# A nanobody against a Sulfurihydrogenibium homing endonuclease

The target is a LAGLIDADG domain-containing homing endonuclease protein from Sulfurihydrogenibium.

Target sequence: MEEKQALLFYTAGLFDSGGKISFRKDQRSKTSIYLHITLKAKSQDALKPIKETFGGSLRKNRKKVYLTLTHKKARDFLKTIKDYTVSSREEIENALKLFEVKFSNQFEKERRKKVLKDVVKEFKNTKVKHGRSSVRKFVEG

Starting nanobody, numbered sequentially along the chain: QVQLQESGGGLVQPGGSLRLSCAASGSISSIPILGWYRQPPGKQREWVATITSQGRTTYADSVKGRFAISRDNAKNTVYLQMNDLKPEDTAVYYCNAFQYGKDSWGQGTQVTVSS

Computed backbone of the complex, before any changes:
């Protein structure tokens, strides 16, 4: 119990300080998008316990280590940490709404486009509030 | 919300073994943290073991080396293999799933270790 809570607060704190949410084009489908999140840290040790709990891919460059989660793993991650975040809750909620539209969109292609457009506008408004621009990649890409 | 049902409890002599099972109503493959807890007579519920979606296991000191948690994602089932059982292991054992920031609990199964 204590270790679980400590991990969740640690993870949420790391996400609040520099986590990123974006939606990217699926290379296999021109009309499909997917949820993409990253966490960054100075060392693999900082990200290892998160990877061991939630999965994802570690990548590093000369200065930083990154943990990337996509698709349903990213959705599940965000749902799990949402209530432990301080500053990211609204951004996370909007990302989850957008994921849900995409996932539940078994309806007509045109209806999905309209609903997605509205949710993307709401997500952009959240990002402007927090001074982030990752939504621009999603909308334009 | 996942529903959990434990089974496999019973009466066993000291030194004996039991395997507890926890059947889930849906897929467990994406549940980040699954675990076992127990409530001894007259005491508060205490943590026993945890397994993550990636297979990492951790154990309370009192059961380390004697208990083994595992998961079978194809059967949506979590197991607790309990070996070298002691009277102190007598408790109601509960399966737990932690997903979306919330705990789900089973009904519990009684394990009694007595000669």
């Amino acid at each position: 119990m204590e270790e679980k809570q400590a991990l969740l607060f640690y993870t949420a704190g790391l996400f609040d300080s520099g986590g990123k949410i974006s939606f990217r084009k699926d290379q296999r489908s021109k009309t499909s998008i997917y949820l993409h999140i990253t966490l960054k840290a100075k060392s693999q040790d900082a990200l290892k316990p998160i990877k061991e709990t939630f999965g994802g891919s570690l990548r590093k460059n000369r200065k930083k280590v990154y943990l990337t989660l996509t698709h349903k793993k990213a959705r599940d991650f965000l749902k799990t940490i949402k209530d432990y975040t301080v500053s990211s809750r609204e951004e996370i909620e909007n990302a989850l709404k957008l994921f849900e539209v995409k996932f539940s969109n078994q309806f007509e292609k045109e209806r999905r486009k309209k609903v997605l457009k509205d949710v993307v506008k709401e997500f952009k408004n959240t990002k402007v509030k927090h001074g982030r621009s990752s939504v621009r990649k999603f909308v334009e890409g | 919300q996942v529903q959990l049902q434990e089974s496999g409890g019973g009466l066993v002599q000291p030194g004996g073994s039991l395997r507890l099972s926890c059947a889930a109503s849906g897929s467990i493959s994406s549940i980040p943290i699954l675990g076992w807890y127990r409530q001894p007579p007259g005491k508060q519920r205490e943590w026993v073991a945890t397994i993550t979606s990636q297979g990492r296991t951790t154990y309370a000191d009192s059961v380390k080396g004697r208990f083994a948690i595992s998961r079978d994602n194809a059967k949506n089932t979590v197991y607790l293999q309990m070996n070298d059982l002691k009277p102190e292991d007598t408790a109601v054992y509960y399966c737990n799933a932690f997903q979306y920031g919330k705990d789900s609990w089973g009904q519990g199964t009684q394990v009694t270790v007595s000669s």

All structures and effects described here come from computational prediction and may not reflect real binding.

## CDR3 against the target's helices

The first trial, Y100N in the binder's CDR3, is predicted to be binding-neutral. The tyrosine hydrogen-bonds to target D76 and packs against D76 and K79. Asparagine keeps only the K79 contact, while binder F98 picks up target T80 and Y84. The aromatic ring at position 100 appears dispensable.

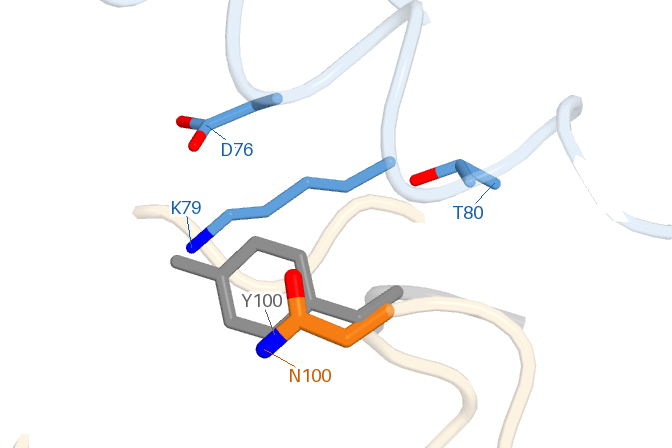
Y100N beside target D76, K79 and T80, with the old side chain in gray, the new one in orange and target residues in blue. Dashes in these pictures mark polar contacts in a single prediction; the discussion ignores those that don't recur across predictions.

Carrying Y100Q/D103Q, the binder is expected to attach much less firmly. No reliable pose emerges, so the new contacts are unknown. In the parent sequence, D103 forms a salt bridge with target K4, which neutral glutamine cannot replace. Since position 100 has already tolerated an amide, the lost charge is the likelier cause, although the trial does not separate the two swaps.

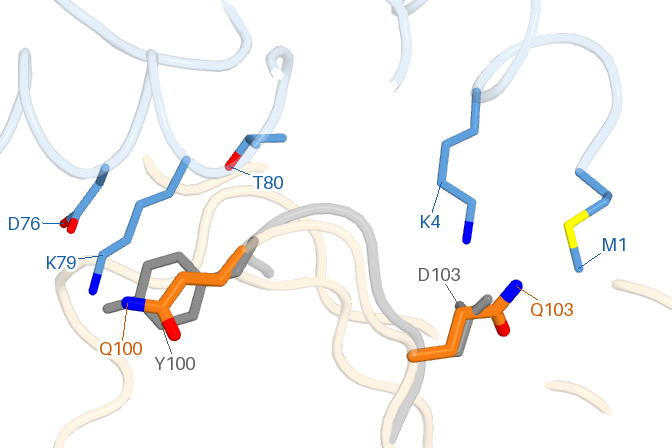
Y100Q/D103Q laid onto the parent's pose, with target M1, K4, D76, K79 and T80.

The F98L variant's affinity is estimated to be far higher than that of the parent sequence, and the swap is carried forward. Phenylalanine in this CDR3 position packs against target K4 and L8, whereas leucine keeps only L8. New hydrogen bonds appear elsewhere: binder Y37 and N96 reach target K4, and binder S30 reaches target D76. The smaller side chain may preserve hydrophobic contact while letting polar partners gather around the lysine.

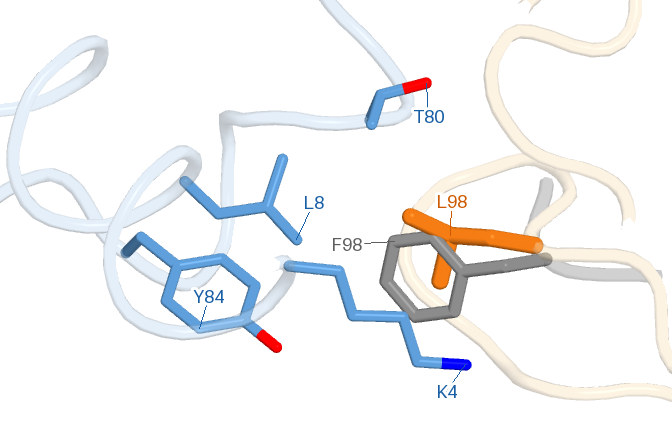
F98L with target K4, L8, T80 and Y84.

## CDR2 and the middle of CDR3

For Q54Y/Y100D, the prediction is essentially no change in binding, and the parent sequence stays. In CDR2, glutamine 54 lies against target E52, F54 and G55. Tyrosine keeps these, adds T53, and forms hydrogen bonds with target K73 and, backbone to backbone, with E52. Aspartate 100 forms a salt bridge with target K79 but sits near the like-charged D76, and binder S30 loses its bond to D76. Gains and costs may cancel.

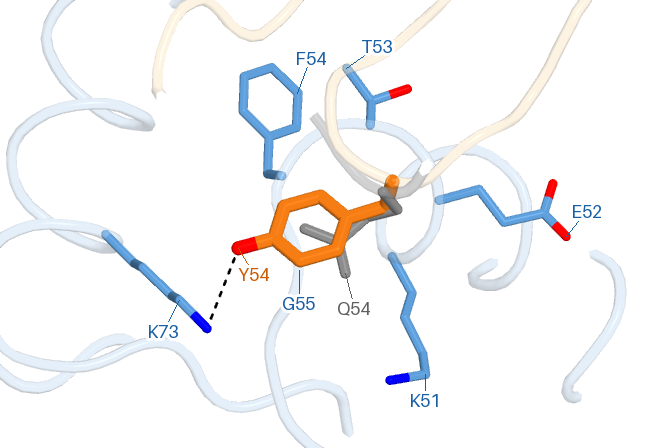
Q54Y with target K51, E52, T53, F54, G55 and K73.

The T58G/Y100D variant is modelled to perform better than the parent sequence, and both swaps are kept. Position 58 in CDR2 has no steady target contact before or after, and aspartate 100 packs against target K79 as tyrosine did. Binder Q54 gains target T53 and binder L98 gains target K4, while the S30 bond is lost. These small shifts do not clearly explain the improvement, and neither swap can be credited alone.

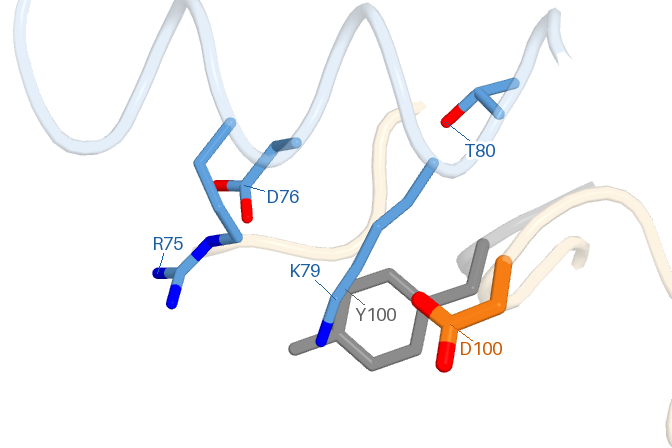
Y100D with target R75, D76, K79 and T80.

The next trial, G101L in CDR3, is predicted to hinder binding severely. The glycine only grazes target K79, T80 and Y84, and with leucine the complex has no dependable pose. There may be no room for a large side chain, or the loop may need backbone angles that glycine adopts most easily.

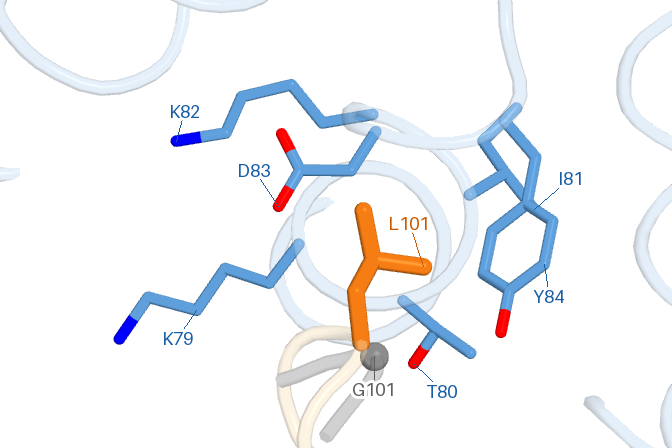
G101L laid onto the parent's pose, with target K79, T80, I81, K82, D83 and Y84.

## CDR1 and CDR2 around target E52 and T53

With I33D in CDR1, the binder is expected to attach far less firmly. Isoleucine rests against target K4 and T53, and the aspartate variant cannot be placed with confidence. A nearby lysine might seem to invite an acid, but this position probably needs nonpolar packing, and burying a carboxylate is costly.

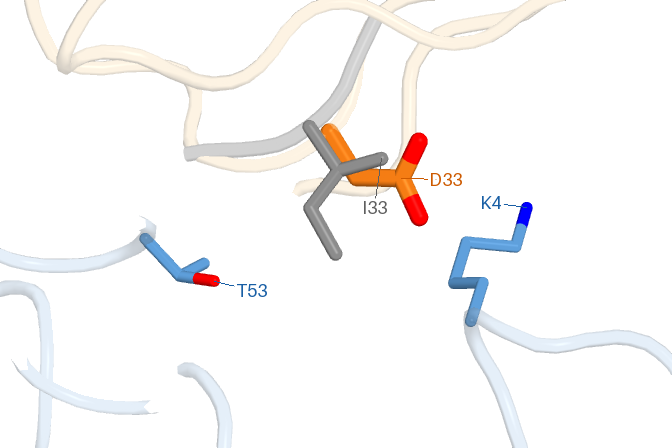
I33D laid onto the parent's pose, with target K4 and T53.

The estimated affinity of S53G/Q54Y is higher than that of the parent sequence, and the pair is carried forward. Serine 53 hydrogen-bonds to the backbone of target T53, whereas glycine only brushes E52 and T53. Tyrosine 54 covers the same target stretch as glutamine, E52 to G55, and again adds hydrogen bonds to K73 and the E52 backbone. Binder I33 also gains target L8, and framework W47 gains target E2 and E3. Glycine may help the loop seat the tyrosine, but Q54Y was previously in a different background, so the credit stays with the pair.

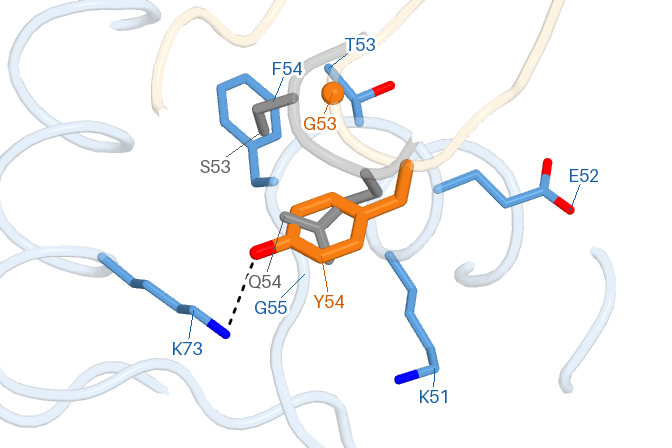
S53G/Q54Y with target K51, E52, T53, F54, G55 and K73.

The prediction for Y54W/R56K is a large loss of binding, with no trustworthy pose. Both CDR2 swaps look conservative, yet tryptophan is bulkier than tyrosine and lacks its hydroxyl. Binder R56 forms salt bridges with target E3 and E52 and packs against L7, P49 and E52. Lysine keeps the charge but lacks the broad guanidinium group that can span two acids. Either change could be responsible.

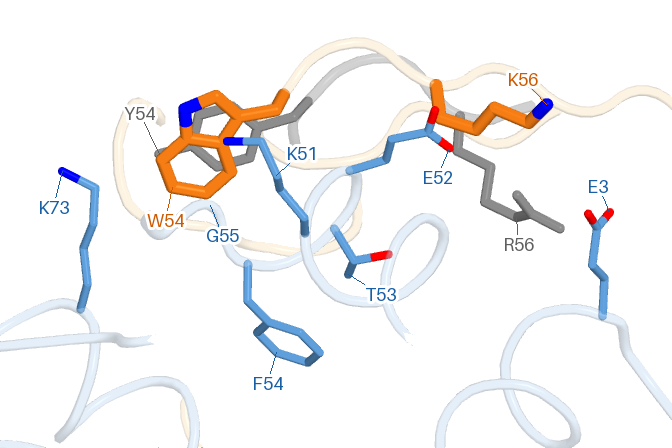
Y54W/R56K with target E3, K51, E52, T53, F54, G55 and K73.

In the model, R56Y/D100E performs far worse than the parent sequence. Tyrosine 56 hydrogen-bonds to target E3 and packs against E3 and E52, but both of arginine's salt bridges are gone, as is its contact with L7 and P49. Binder I33 and L98 also lose target L8. Glutamate 100 adds salt bridges with target R75 and K79 while staying near D76. Those new charge pairs seemingly cannot offset the losses elsewhere.

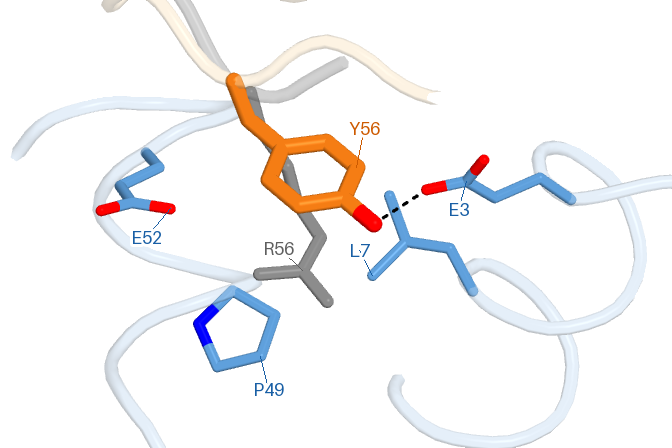
R56Y with target E3, L7, P49 and E52.

The CDR2 pair T50V/T52I is predicted to weaken binding sharply, and no reliable pose is found. Binder T50 packs against target E3, while binder T52 hydrogen-bonds to the backbone of target E52 and touches T53. Both swaps keep a branched side chain but remove its hydroxyl. Losing the bond to the target backbone is a plausible cause, though neither swap is tested alone.

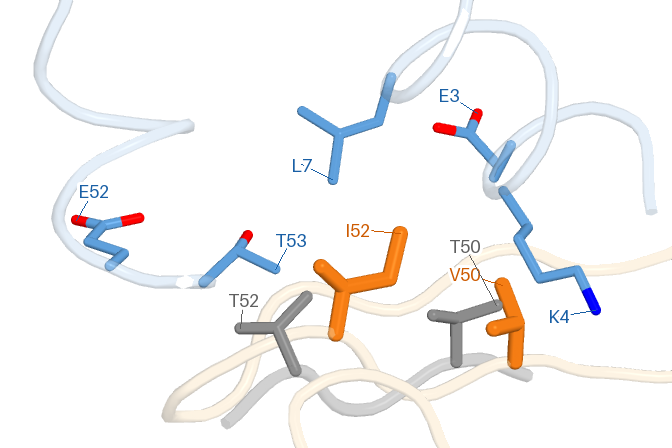
T50V/T52I with target E3, K4, L7, E52 and T53.

Carrying R56M, the binder is expected to hold the target much less firmly, and its pose becomes uncertain. Methionine is long and could in principle pack against target L7 and P49, but it cannot form salt bridges with E3 and E52. This single swap shows that the prediction depends on the arginine, most likely through its charged head.

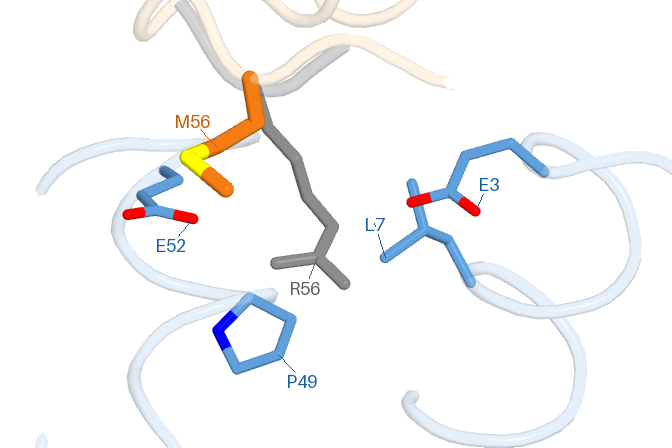
R56M laid onto the parent's pose, with target E3, L7, P49 and E52.

## CDR3 positions 98 and 100

The L98E variant's affinity is estimated to be far below that of the parent sequence. Leucine packs against target K4, L8 and T80. Glutamate keeps the first two and gains a salt bridge with K4, but binder Y37 loses its hydrogen bond to that lysine, and binder W47 and T50 lose target E2 and E3, respectively. A charge beside the hydrophobic L8 probably costs more than the salt bridge returns.

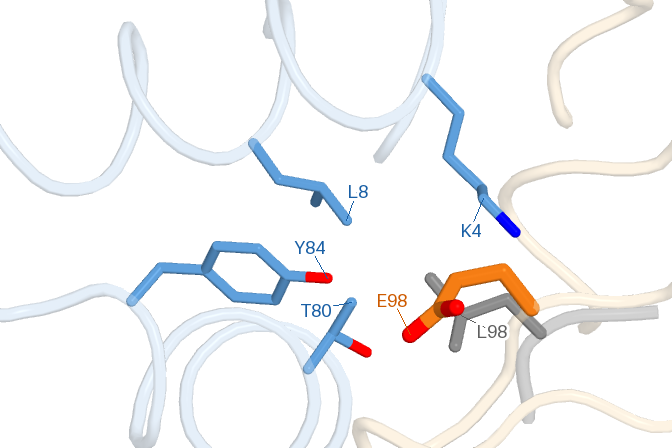
L98E with target K4, L8, T80 and Y84.

For D100N, the predicted result is no real change in binding, so aspartate stays. Asparagine keeps the packing against target K79, removes the like-charge pairing with D76 and forms a backbone hydrogen bond to that residue. Binder G101 gains a backbone bond to target T80, while binder L98 loses target L8. Position 100 does not seem to need a negative charge.

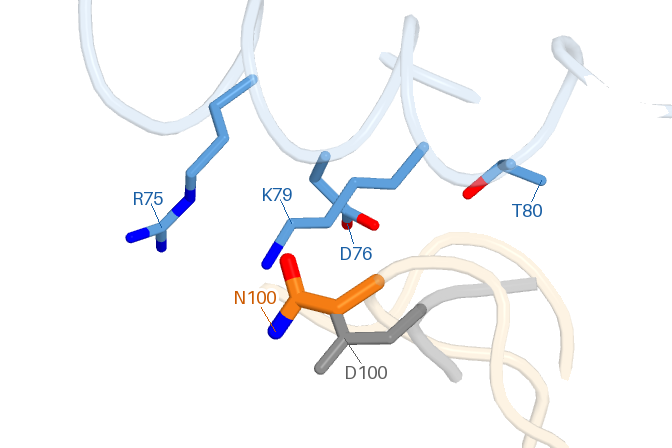
D100N with target R75, D76, K79 and T80.

## The loops facing target F54

The P32F/Y54R variant is modelled to perform much worse than the parent sequence and has no credible pose. Binder P32 in CDR1 and Y54 in CDR2 both rest against target F54. Phenylalanine adds bulk and removes proline's backbone constraint, while arginine could bring a positive charge near target K73, the tyrosine's hydrogen-bond partner. Either might disturb the fit.

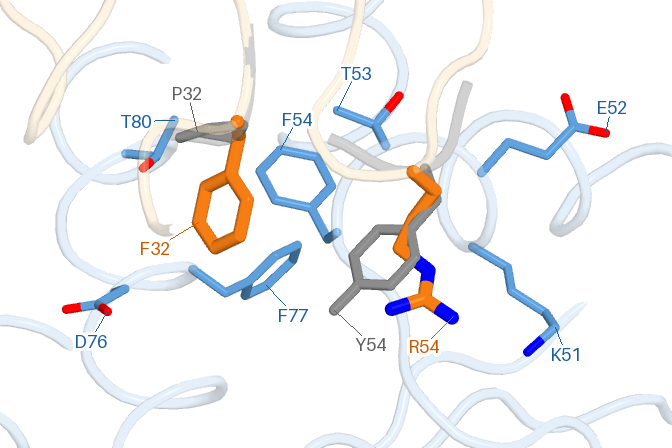
P32F/Y54R with target K51, E52, T53, F54, D76, F77 and T80.

The swaps Y54L/R56V are predicted to hinder binding greatly, again leaving the pose unresolved. Leucine cannot supply tyrosine's hydrogen bond to target K73, and valine has neither arginine's reach nor its charge for target E3 and E52. Given the R56M result, the arginine's removal could be enough, so this trial says little about leucine at position 54.

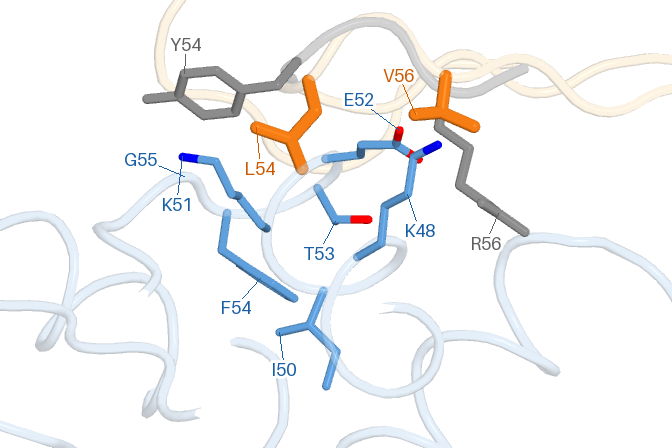
Y54L/R56V laid onto the parent's pose, with target K48, I50, K51, E52, T53, F54 and G55.

## The whole interface

The best design carries S53G/Q54Y/T58G/F98L/Y100D. It has a confidently modelled interface and is predicted to bind far better than the starting nanobody.

Final sequence: QVQLQESGGGLVQPGGSLRLSCAASGSISSIPILGWYRQPPGKQREWVATITGYGRTGYADSVKGRFAISRDNAKNTVYLQMNDLKPEDTAVYYCNALQDGKDSWGQGTQVTVSS

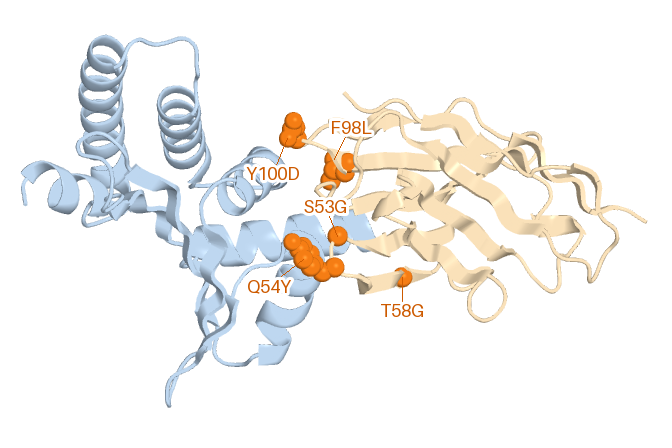
The final complex, with the target in pale blue, the binder in pale orange and the side chains that differ from the start as orange spheres.

Around target K4 and L8, the predictions favor medium-sized hydrophobic side chains at binder positions 33 and 98. Leucine is preferred to phenylalanine at 98, and an acid fares badly at either site. The lysine's charged end is instead served by binder Y37, N96 and D103.

In CDR2, they favor arginine at 56 to bridge target E3 and E52, and every variant replacing it does far worse. Tyrosine at 54, adopted together with glycine at 53, covers target E52 to G55 and reaches K73. Binder P32, T50 and T52 are best retained, although the evidence for them, as for D103, comes only from paired swaps.

Beside target K79, binder position 100 is permissive, accepting tyrosine, aspartate or asparagine, while its neighbor 101 is best left as glycine. Above all, the predictions argue against trading existing hydrophobic packing or the arginine's charge pairs for a new salt bridge.